Client: The target is the DUF7079 domain-containing protein from Erythrobacteraceae.

Target sequence: MLTEAEIDARLPVWTALSDLFLDTELSDAAYRQIASVLRGSGFTPDELRGILEQEVAPAFAANLFSPAGDWAGWTPDSVREVVTASLDRGALCSLSARISRRLLRDHLRTEWLRISPLLEQASGAEPRS

Starting minibinder: SLFAEYERERRRLKREYRELEERLEREGVPKEIQDFILELFAFGFFIFNAIYATLLDIEEANQ

Here is the predicted structure of the unmutated complex.
């Protein structure tokens, strides 16, 4: 259970990471912008990966696996609502959930490989995949 | 890579779904029929995800 202070500290991180679940193919500049927010968050890279995998992905993975798309993104108020509601719900175990979880694993791995080198950069040097 | 292929196809199918929605509305198709057609597409999208999840598992097992 997260306190309001913990939510407030996470909200910029949640909002930036939610962009990884858009149907828009993100530019290199978009990844650098996300990484810039994450570097300023006060969380370590390991903590940020945990937040992505355990807090953001459960709330937003449905967008990847629904045929309806979202190309515009989510506001911080929407992100707060969706993530906190997701944390209060448990995950349902089903065949659909197993399939989605398998694909989500590769999605998160791919996105984290794009983001993590940028978290160690002091000056905006470009990472290469 | 196989996952990159999956991502490209997923994005394409989501665009097709939106285009289908727009066409059905533009053509004045009754709401109940629109819902049925979109549910068929959604079932196909589930199958598409299941196929690629399986193919990725096979690829991983062969490495």
């Amino acid at each position: 259970m997260l306190t309001e202070a913990e939510i407030d500290a996470r909200l910029p991180v949640w909002t930036a990471l939610s962009d990884l679940f858009l149907d828009t193919e993100l530019s290199d500049a978009a990844y650098r912008q996300i990484a810039s927010v994450l570097r300023g968050s006060g969380f370590t890279p390991d903590e940020l990966r945990g937040i992505l995998e355990q807090e953001v992905a459960p709330a937003f993975a449905a967008n990847l696996f629904s045929p309806a798309g979202d190309w515009a993104g989510w506001t911080p108020d929407s992100v707060r609502e969706v993530v906190t509601a997701s944390l209060d719900r448990g995950a349902l175990c089903s065949l659909s959930a197993r399939i989605s979880r398998r694909l989500l694993r590769d999605h998160l791995r791919t996105e984290w490989l794009r983001i993590s080198p940028l978290l160690e950069q002091a000056s905006g040097a470009e990472p290469r995949s | 890579s196989l996952f990159a292929e999956y991502e490209r196809e997923r994005r394409r199918l989501k665009r097709e779904y939106r285009e289908l929605e727009e066409r059905l509305e533009r053509e004045g198709v009754p709401k109940e029929i629109q819902d049925f057609i979109l549910e068929l597409f959604a079932f196909g999208f589930f199958i598409f995800n299941a196929i690629y999840a399986t193919l990725l598992d096979i690829e991983e097992a062969n490495q």

Consultant: Every structure and change in binding here is predicted by computer rather than measured.

Client: What does p.Arg10Met/p.Glu60Lys do to the binder?

Consultant: It is expected to reduce affinity sharply, and no reliable binding mode emerges. In the starting design, Arg10 in the first helix rests against target Leu64, while Glu60 in the second forms salt bridges with target Arg102 and Arg105. Lysine there would plausibly turn attraction into repulsion, though losing Arg10 may also matter.

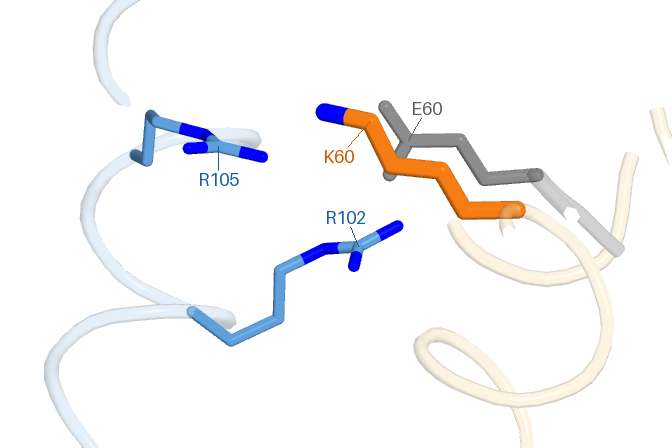
The p.Glu60Lys site with target Arg102 and Arg105, showing the old side chain in gray, the new one in orange and target residues in blue. Throughout, dashed lines are the polar contacts of just the one model drawn; the text counts only contacts that most of the models share.

Client: How about p.Ala4Glu/p.Thr54Ile?

Consultant: The modelled interaction is essentially unchanged. Neither position touches the target consistently, before or after. New polar contacts elsewhere, including a salt bridge from binder Arg10 to target Asp23, bring no net benefit. The starting sequence remains the working design.

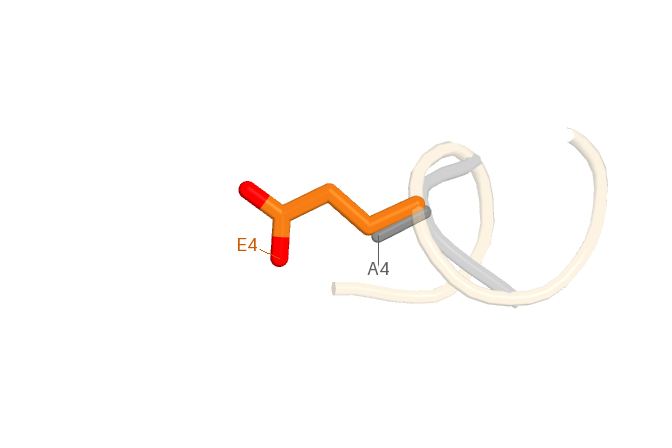
The p.Ala4Glu site, with no target residue near enough to draw.

Client: And p.Lys14Leu/p.Phe45Arg/p.Asp57Glu?

Consultant: That comes out far behind in the prediction, with no dependable placement on the target. Binder Lys14 pairs with target Asp23 and hydrogen-bonds to the backbone of Asn63 and Ser66, which a leucine side chain cannot do. Binder Phe45 covers target Phe65, Ser66 and Pro67, and Asp57 pairs with target Arg102. Any of the three mutations could be responsible.

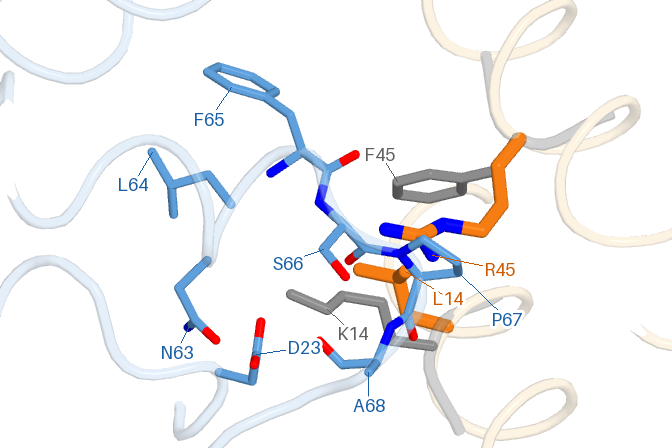
The p.Phe45Arg and p.Lys14Leu sites laid onto the earlier pose, near target Asp23, Phe65, Ser66 and Pro67.

Client: What happens with p.Glu7Gln/p.Tyr17Arg?

Consultant: The modelled interface improves, making this the working design. Binder Glu7 sits near the like charge of target Glu111; neutral Gln7 just grazes that residue, His107 and Thr110. Arg17 lies against target Pro67 and Ala68, as the tyrosine does. Relief of repulsion is a plausible explanation, although the two mutations are not separated.

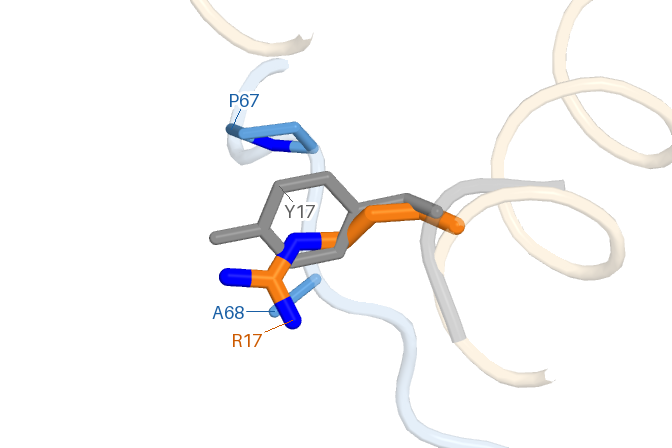
The p.Tyr17Arg site beside target Pro67 and Ala68.

Client: Building on that, what about p.Phe41Leu/p.Leu56His?

Consultant: The modelled interaction gets weaker. Binder Phe41 leans on target Pro67, a contact the smaller leucine does not hold. His56 hydrogen-bonds to target Asp106, in place of the bond from the Leu56 backbone to target Arg102. Binder Glu60 also ends up near Asp106, a like charge. The new bond apparently fails to offset these costs.

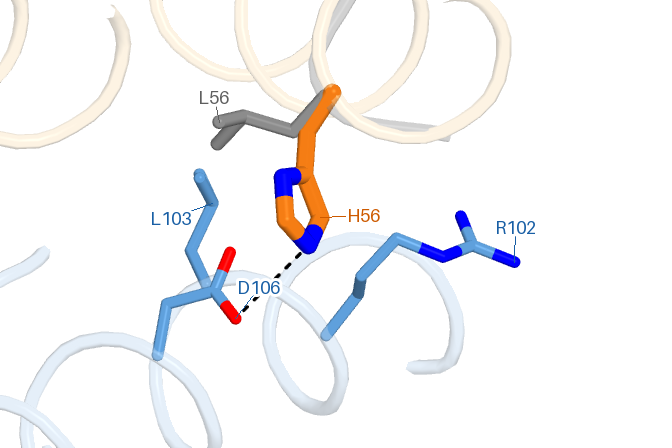
The p.Leu56His site with target Arg102, Leu103 and Asp106.

Client: How does p.Phe3His/p.Asn49Val fare?

Consultant: It is expected to reduce affinity. Binder Phe3 spans target Asp106, His107 and Thr110, whereas histidine keeps only the first two. Asn49 sits against target Leu103, which valine merely brushes. Both replacements may fit the target's helix less snugly, even though valine is more hydrophobic than asparagine.

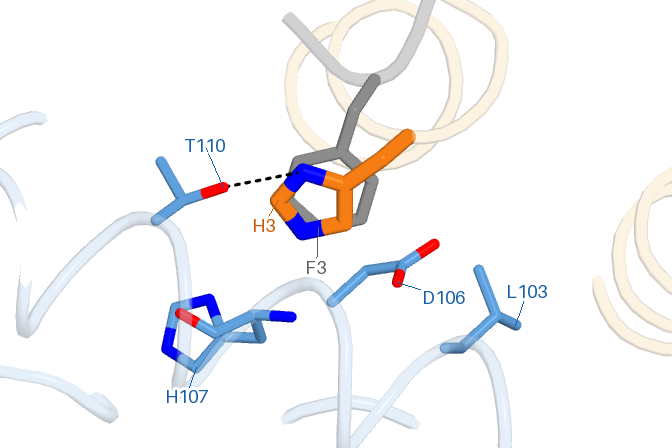
The p.Phe3His site with target Leu103, Asp106, His107 and Thr110.

Client: What does the prediction say about p.Ala42Leu/p.Asp57Leu?

Consultant: The modelled interface deteriorates severely, leaving no credible arrangement of the complex. Leucine at 57 cannot make the aspartate's salt bridge to target Arg102. Binder Ala42 only skims target Pro67, and a larger residue might crowd that loop. The two effects cannot be told apart.

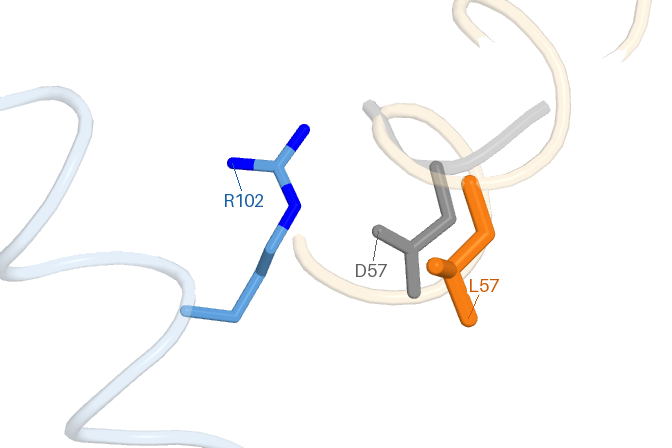
The p.Asp57Leu site laid onto the earlier pose, beside target Arg102.

Client: And p.Phe3Met/p.Arg18Lys?

Consultant: This step comes out behind in the prediction. Like histidine, Met3 touches target Asp106 and His107 but misses Thr110, hinting that the phenyl ring suits this patch. Binder Lys18 retains the arginine's contact with target Trp71, though perhaps with less surface. New hydrogen bonds from binder Gln7 to target His107 and Glu111 do not rescue it.

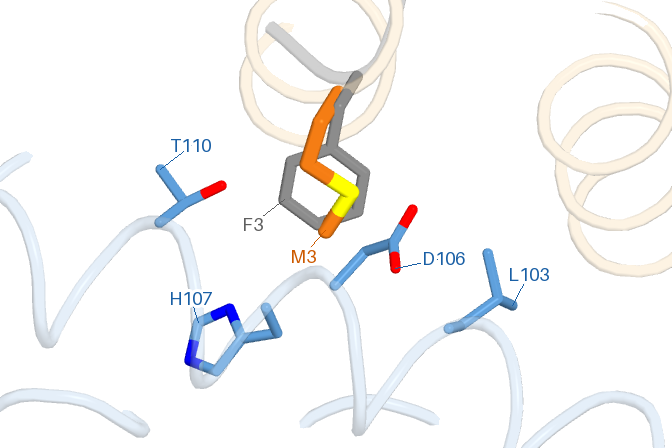
The p.Phe3Met site with target Leu103, Asp106, His107 and Thr110.

Client: What is the effect of p.Arg10Tyr/p.Ala53Arg?

Consultant: The modelled interaction gets much weaker, and the binder has no convincing position. Its Ala53 nestles against target Arg102 and Leu103, where arginine would add bulk and a like charge. Replacing Arg10, next to target Leu64, could contribute too.

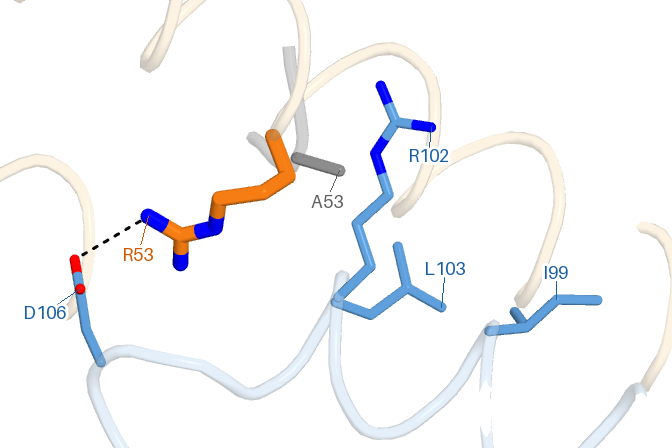
The p.Ala53Arg site with target Ile99, Arg102, Leu103 and Asp106.

Client: What about p.Arg10Leu/p.Arg11Lys/p.Ala53Gln?

Consultant: That is also expected to reduce affinity greatly, again without a trustworthy complex. Lys11 keeps the positive charge near target Asp23 and Glu25. Glutamine at 53 is neutral, so size could be the trouble there. But both steps also remove binder Arg10, which remains an equally possible cause.

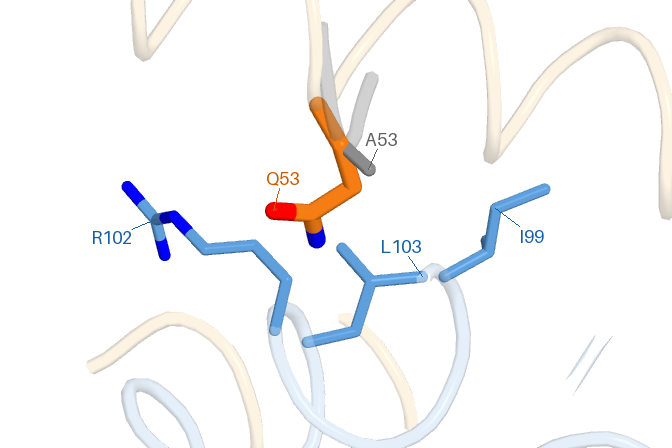
The p.Ala53Gln site laid onto the earlier pose, with target Ile99, Arg102 and Leu103.

Client: How does p.Arg11Tyr/p.Lys14Tyr/p.Phe46Lys turn out?

Consultant: It is expected to enhance affinity and becomes the working design. Binder Tyr11 lies on target Thr24 and Glu25, where arginine contacts Asp23 and Glu25. Tyr14 trades the lysine's salt bridge to target Asp23 for a hydrogen bond, still bonds to the Leu64 backbone, and rests on Pro67. Lys46 gives up the phenylalanine's contacts with target Ser96 and Ile99.

Tyrosine offers both a broad ring and a polar tip, which may suit these loops, but no single mutation can take the credit.

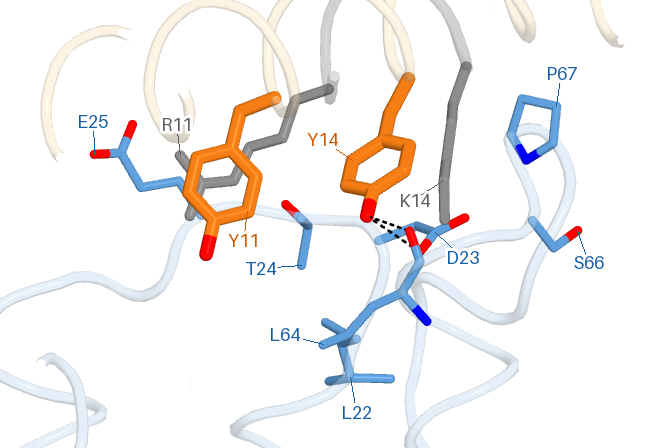
The p.Lys14Tyr and p.Arg11Tyr sites with target Asp23, Thr24, Glu25, Leu64 and Pro67.

Client: From there, what does p.Arg17Tyr/p.Ile58Glu do?

Consultant: The modelled interaction gets stronger, so both mutations are carried forward. Binder Arg17 by now touches only target Pro67, and the restored tyrosine covers Ala68 as well. Position 58 has no lasting target contact with either residue. A ring against proline may help, which would point to Gln7 as the source of the earlier gain, but the background differs and Glu58 could act indirectly.

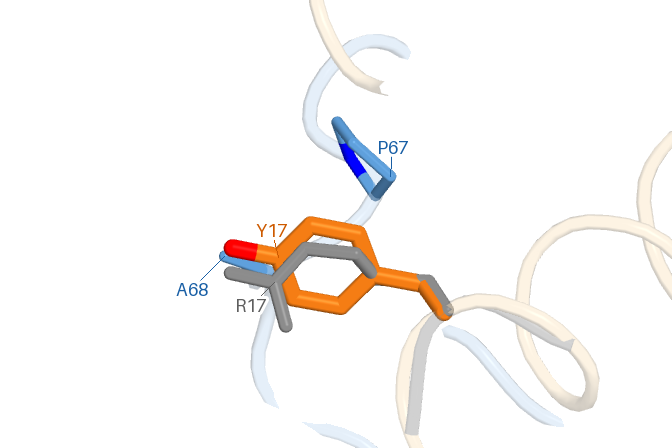
The p.Arg17Tyr site beside target Pro67 and Ala68.

Client: And p.Phe45Tyr/p.Ala50Gly?

Consultant: The modelled interface deteriorates. Binder Tyr45 keeps the ring's contacts with target Phe65, Ser66 and Pro67 and adds a hydrogen bond to the Leu64 backbone. Gly50, however, loses most of the alanine's contact with target Ile99, and glycine tends to destabilize helices. Binder Gln7 also loses the hydrogen bond it now makes with target Glu111. The glycine is a reasonable suspect, though the tyrosine is not cleared.

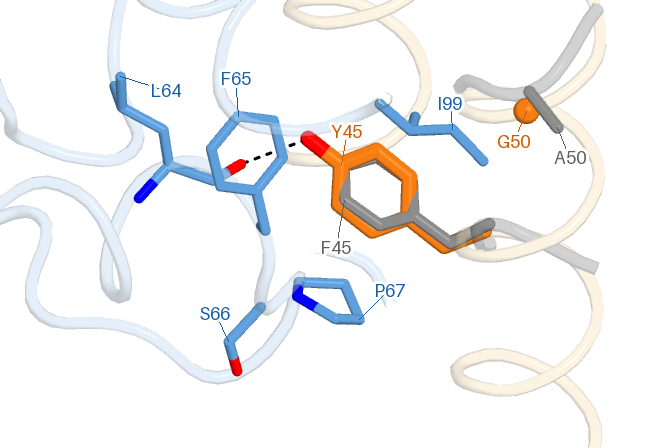
The p.Phe45Tyr and p.Ala50Gly sites with target Leu64, Phe65, Ser66, Pro67 and Ile99.

Client: Where does p.Tyr11Val/p.Asn49Phe/p.Leu56Asp land?

Consultant: Far behind in the prediction, with no well-defined binding mode. Valine offers less surface than Tyr11 to target Thr24 and Glu25. Phenylalanine may not fit where Asn49 meets target Leu103. Leu56 bonds to target Arg102 through its backbone, but aspartate there could bring a like charge near target Asp106. These remain guesses.

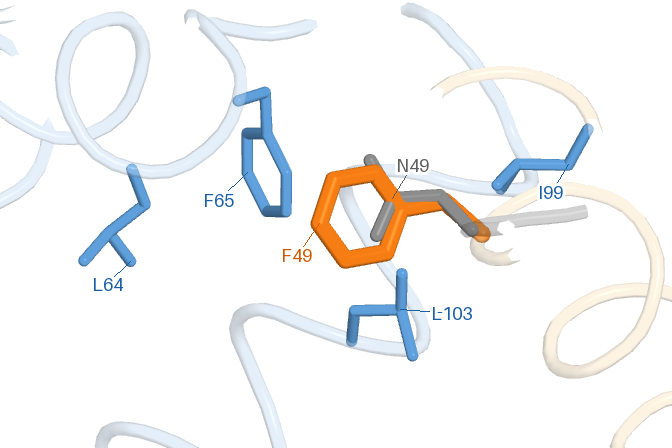
The p.Asn49Phe site laid onto the earlier pose, with target Leu64, Phe65, Ile99 and Leu103.

Client: What about p.Gln7Pro/p.Ala53Arg?

Consultant: The modelled interaction gets far weaker, and the binder's placement becomes uncertain. Proline cannot supply the Gln7 hydrogen bond to target Glu111 and may distort the first helix. Arginine again replaces the small Ala53 facing target Ile99, Arg102 and Leu103. Arg10 is intact this time, which supports crowding at 53, although proline alone might suffice.

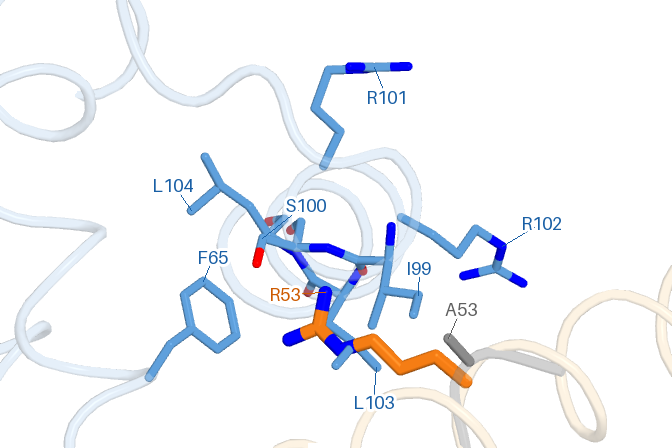
The p.Ala53Arg site laid onto the earlier pose, with target residues including Ile99, Arg102 and Leu103.

Client: How does p.Phe3Val/p.Asn49Ser/p.Asp57Gly do?

Consultant: It is expected to reduce affinity drastically, and no reliable complex forms in the model. All three side chains shrink, putting at risk the Phe3 contact around target His107, the Asn49 contact with target Leu103 and the Asp57 salt bridge to target Arg102. Their individual shares are unknown.

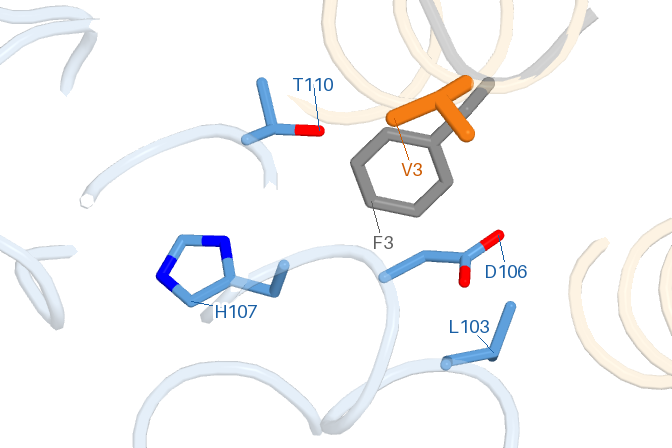
The p.Phe3Val site laid onto the earlier pose, with target Leu103, Asp106, His107 and Thr110.

Client: And p.Ala42His/p.Phe45His?

Consultant: The modelled interface deteriorates markedly, although the binder still finds a position. His42 presses on target Pro67, which alanine only grazes. His45 keeps Pro67 and hydrogen-bonds to the target's Phe65 backbone, but loses the packing against Phe65 and Ser66. Binder Tyr14 also loses its hydrogen bond to target Asp23. A polar bond seems a poor exchange for the phenyl ring's coverage, though His42 may share the blame.

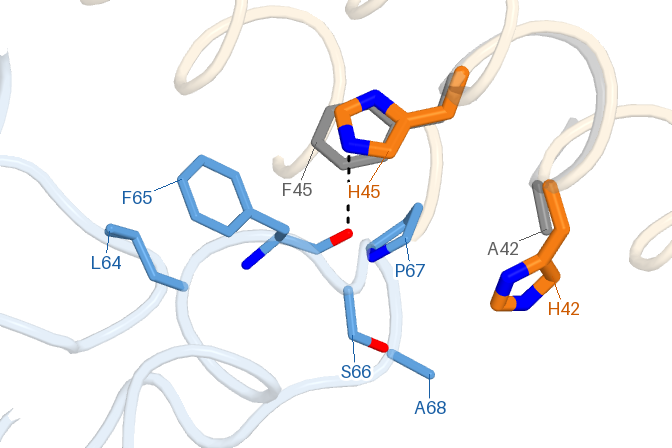
The p.Phe45His and p.Ala42His sites with target Leu64, Phe65, Ser66, Pro67 and Ala68.

Client: Which design is best overall?

Consultant: The one carrying p.Glu7Gln/p.Arg11Tyr/p.Lys14Tyr/p.Phe46Lys/p.Ile58Glu, with Tyr17 restored. It comes out far ahead of the start in the prediction, and its interface is modelled with confidence.

Final sequence: SLFAEYQRERYRLYREYRELEERLEREGVPKEIQDFILELFAFGFKIFNAIYATLLDEEEANQ

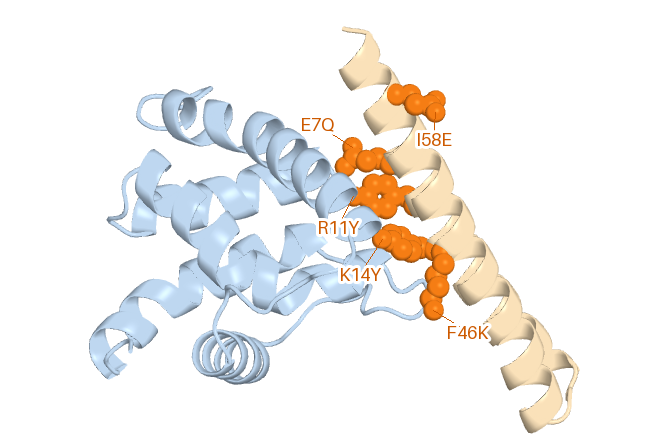
The whole final complex, with the target in pale blue, the binder in pale orange and side chains that differ from the start as orange spheres.

Client: So what does this target want from a binder?

Consultant: The predictions favor aromatic rings around the target's Pro67 loop, supplied by binder Tyr14, Tyr17, Phe41 and Phe45. At the loop containing target Asp23 and Glu25, they favor Tyr11 and the hydroxyl of Tyr14, with Arg18 bonding to the Asp23 backbone and lying against target Trp71.

Along the target's helix, they favor Phe3 by His107, neutral Gln7 by Glu111, Tyr6 and Asn49 on Leu103, and small alanines at 50 and 53 against Ile99. Acidic Asp57 and Glu60 meet target Arg102, with Glu60 also reaching Arg105, and the Leu56 backbone adds a bond to Arg102.

They argue against like charges facing each other, bulk at 42 or 53, proline or glycine in the helices, and trading broad packing for a lone hydrogen bond. Binder Arg10 is also worth keeping, since every variant replacing it falls far behind. Because the mutations always come in groups, each preference remains an inference.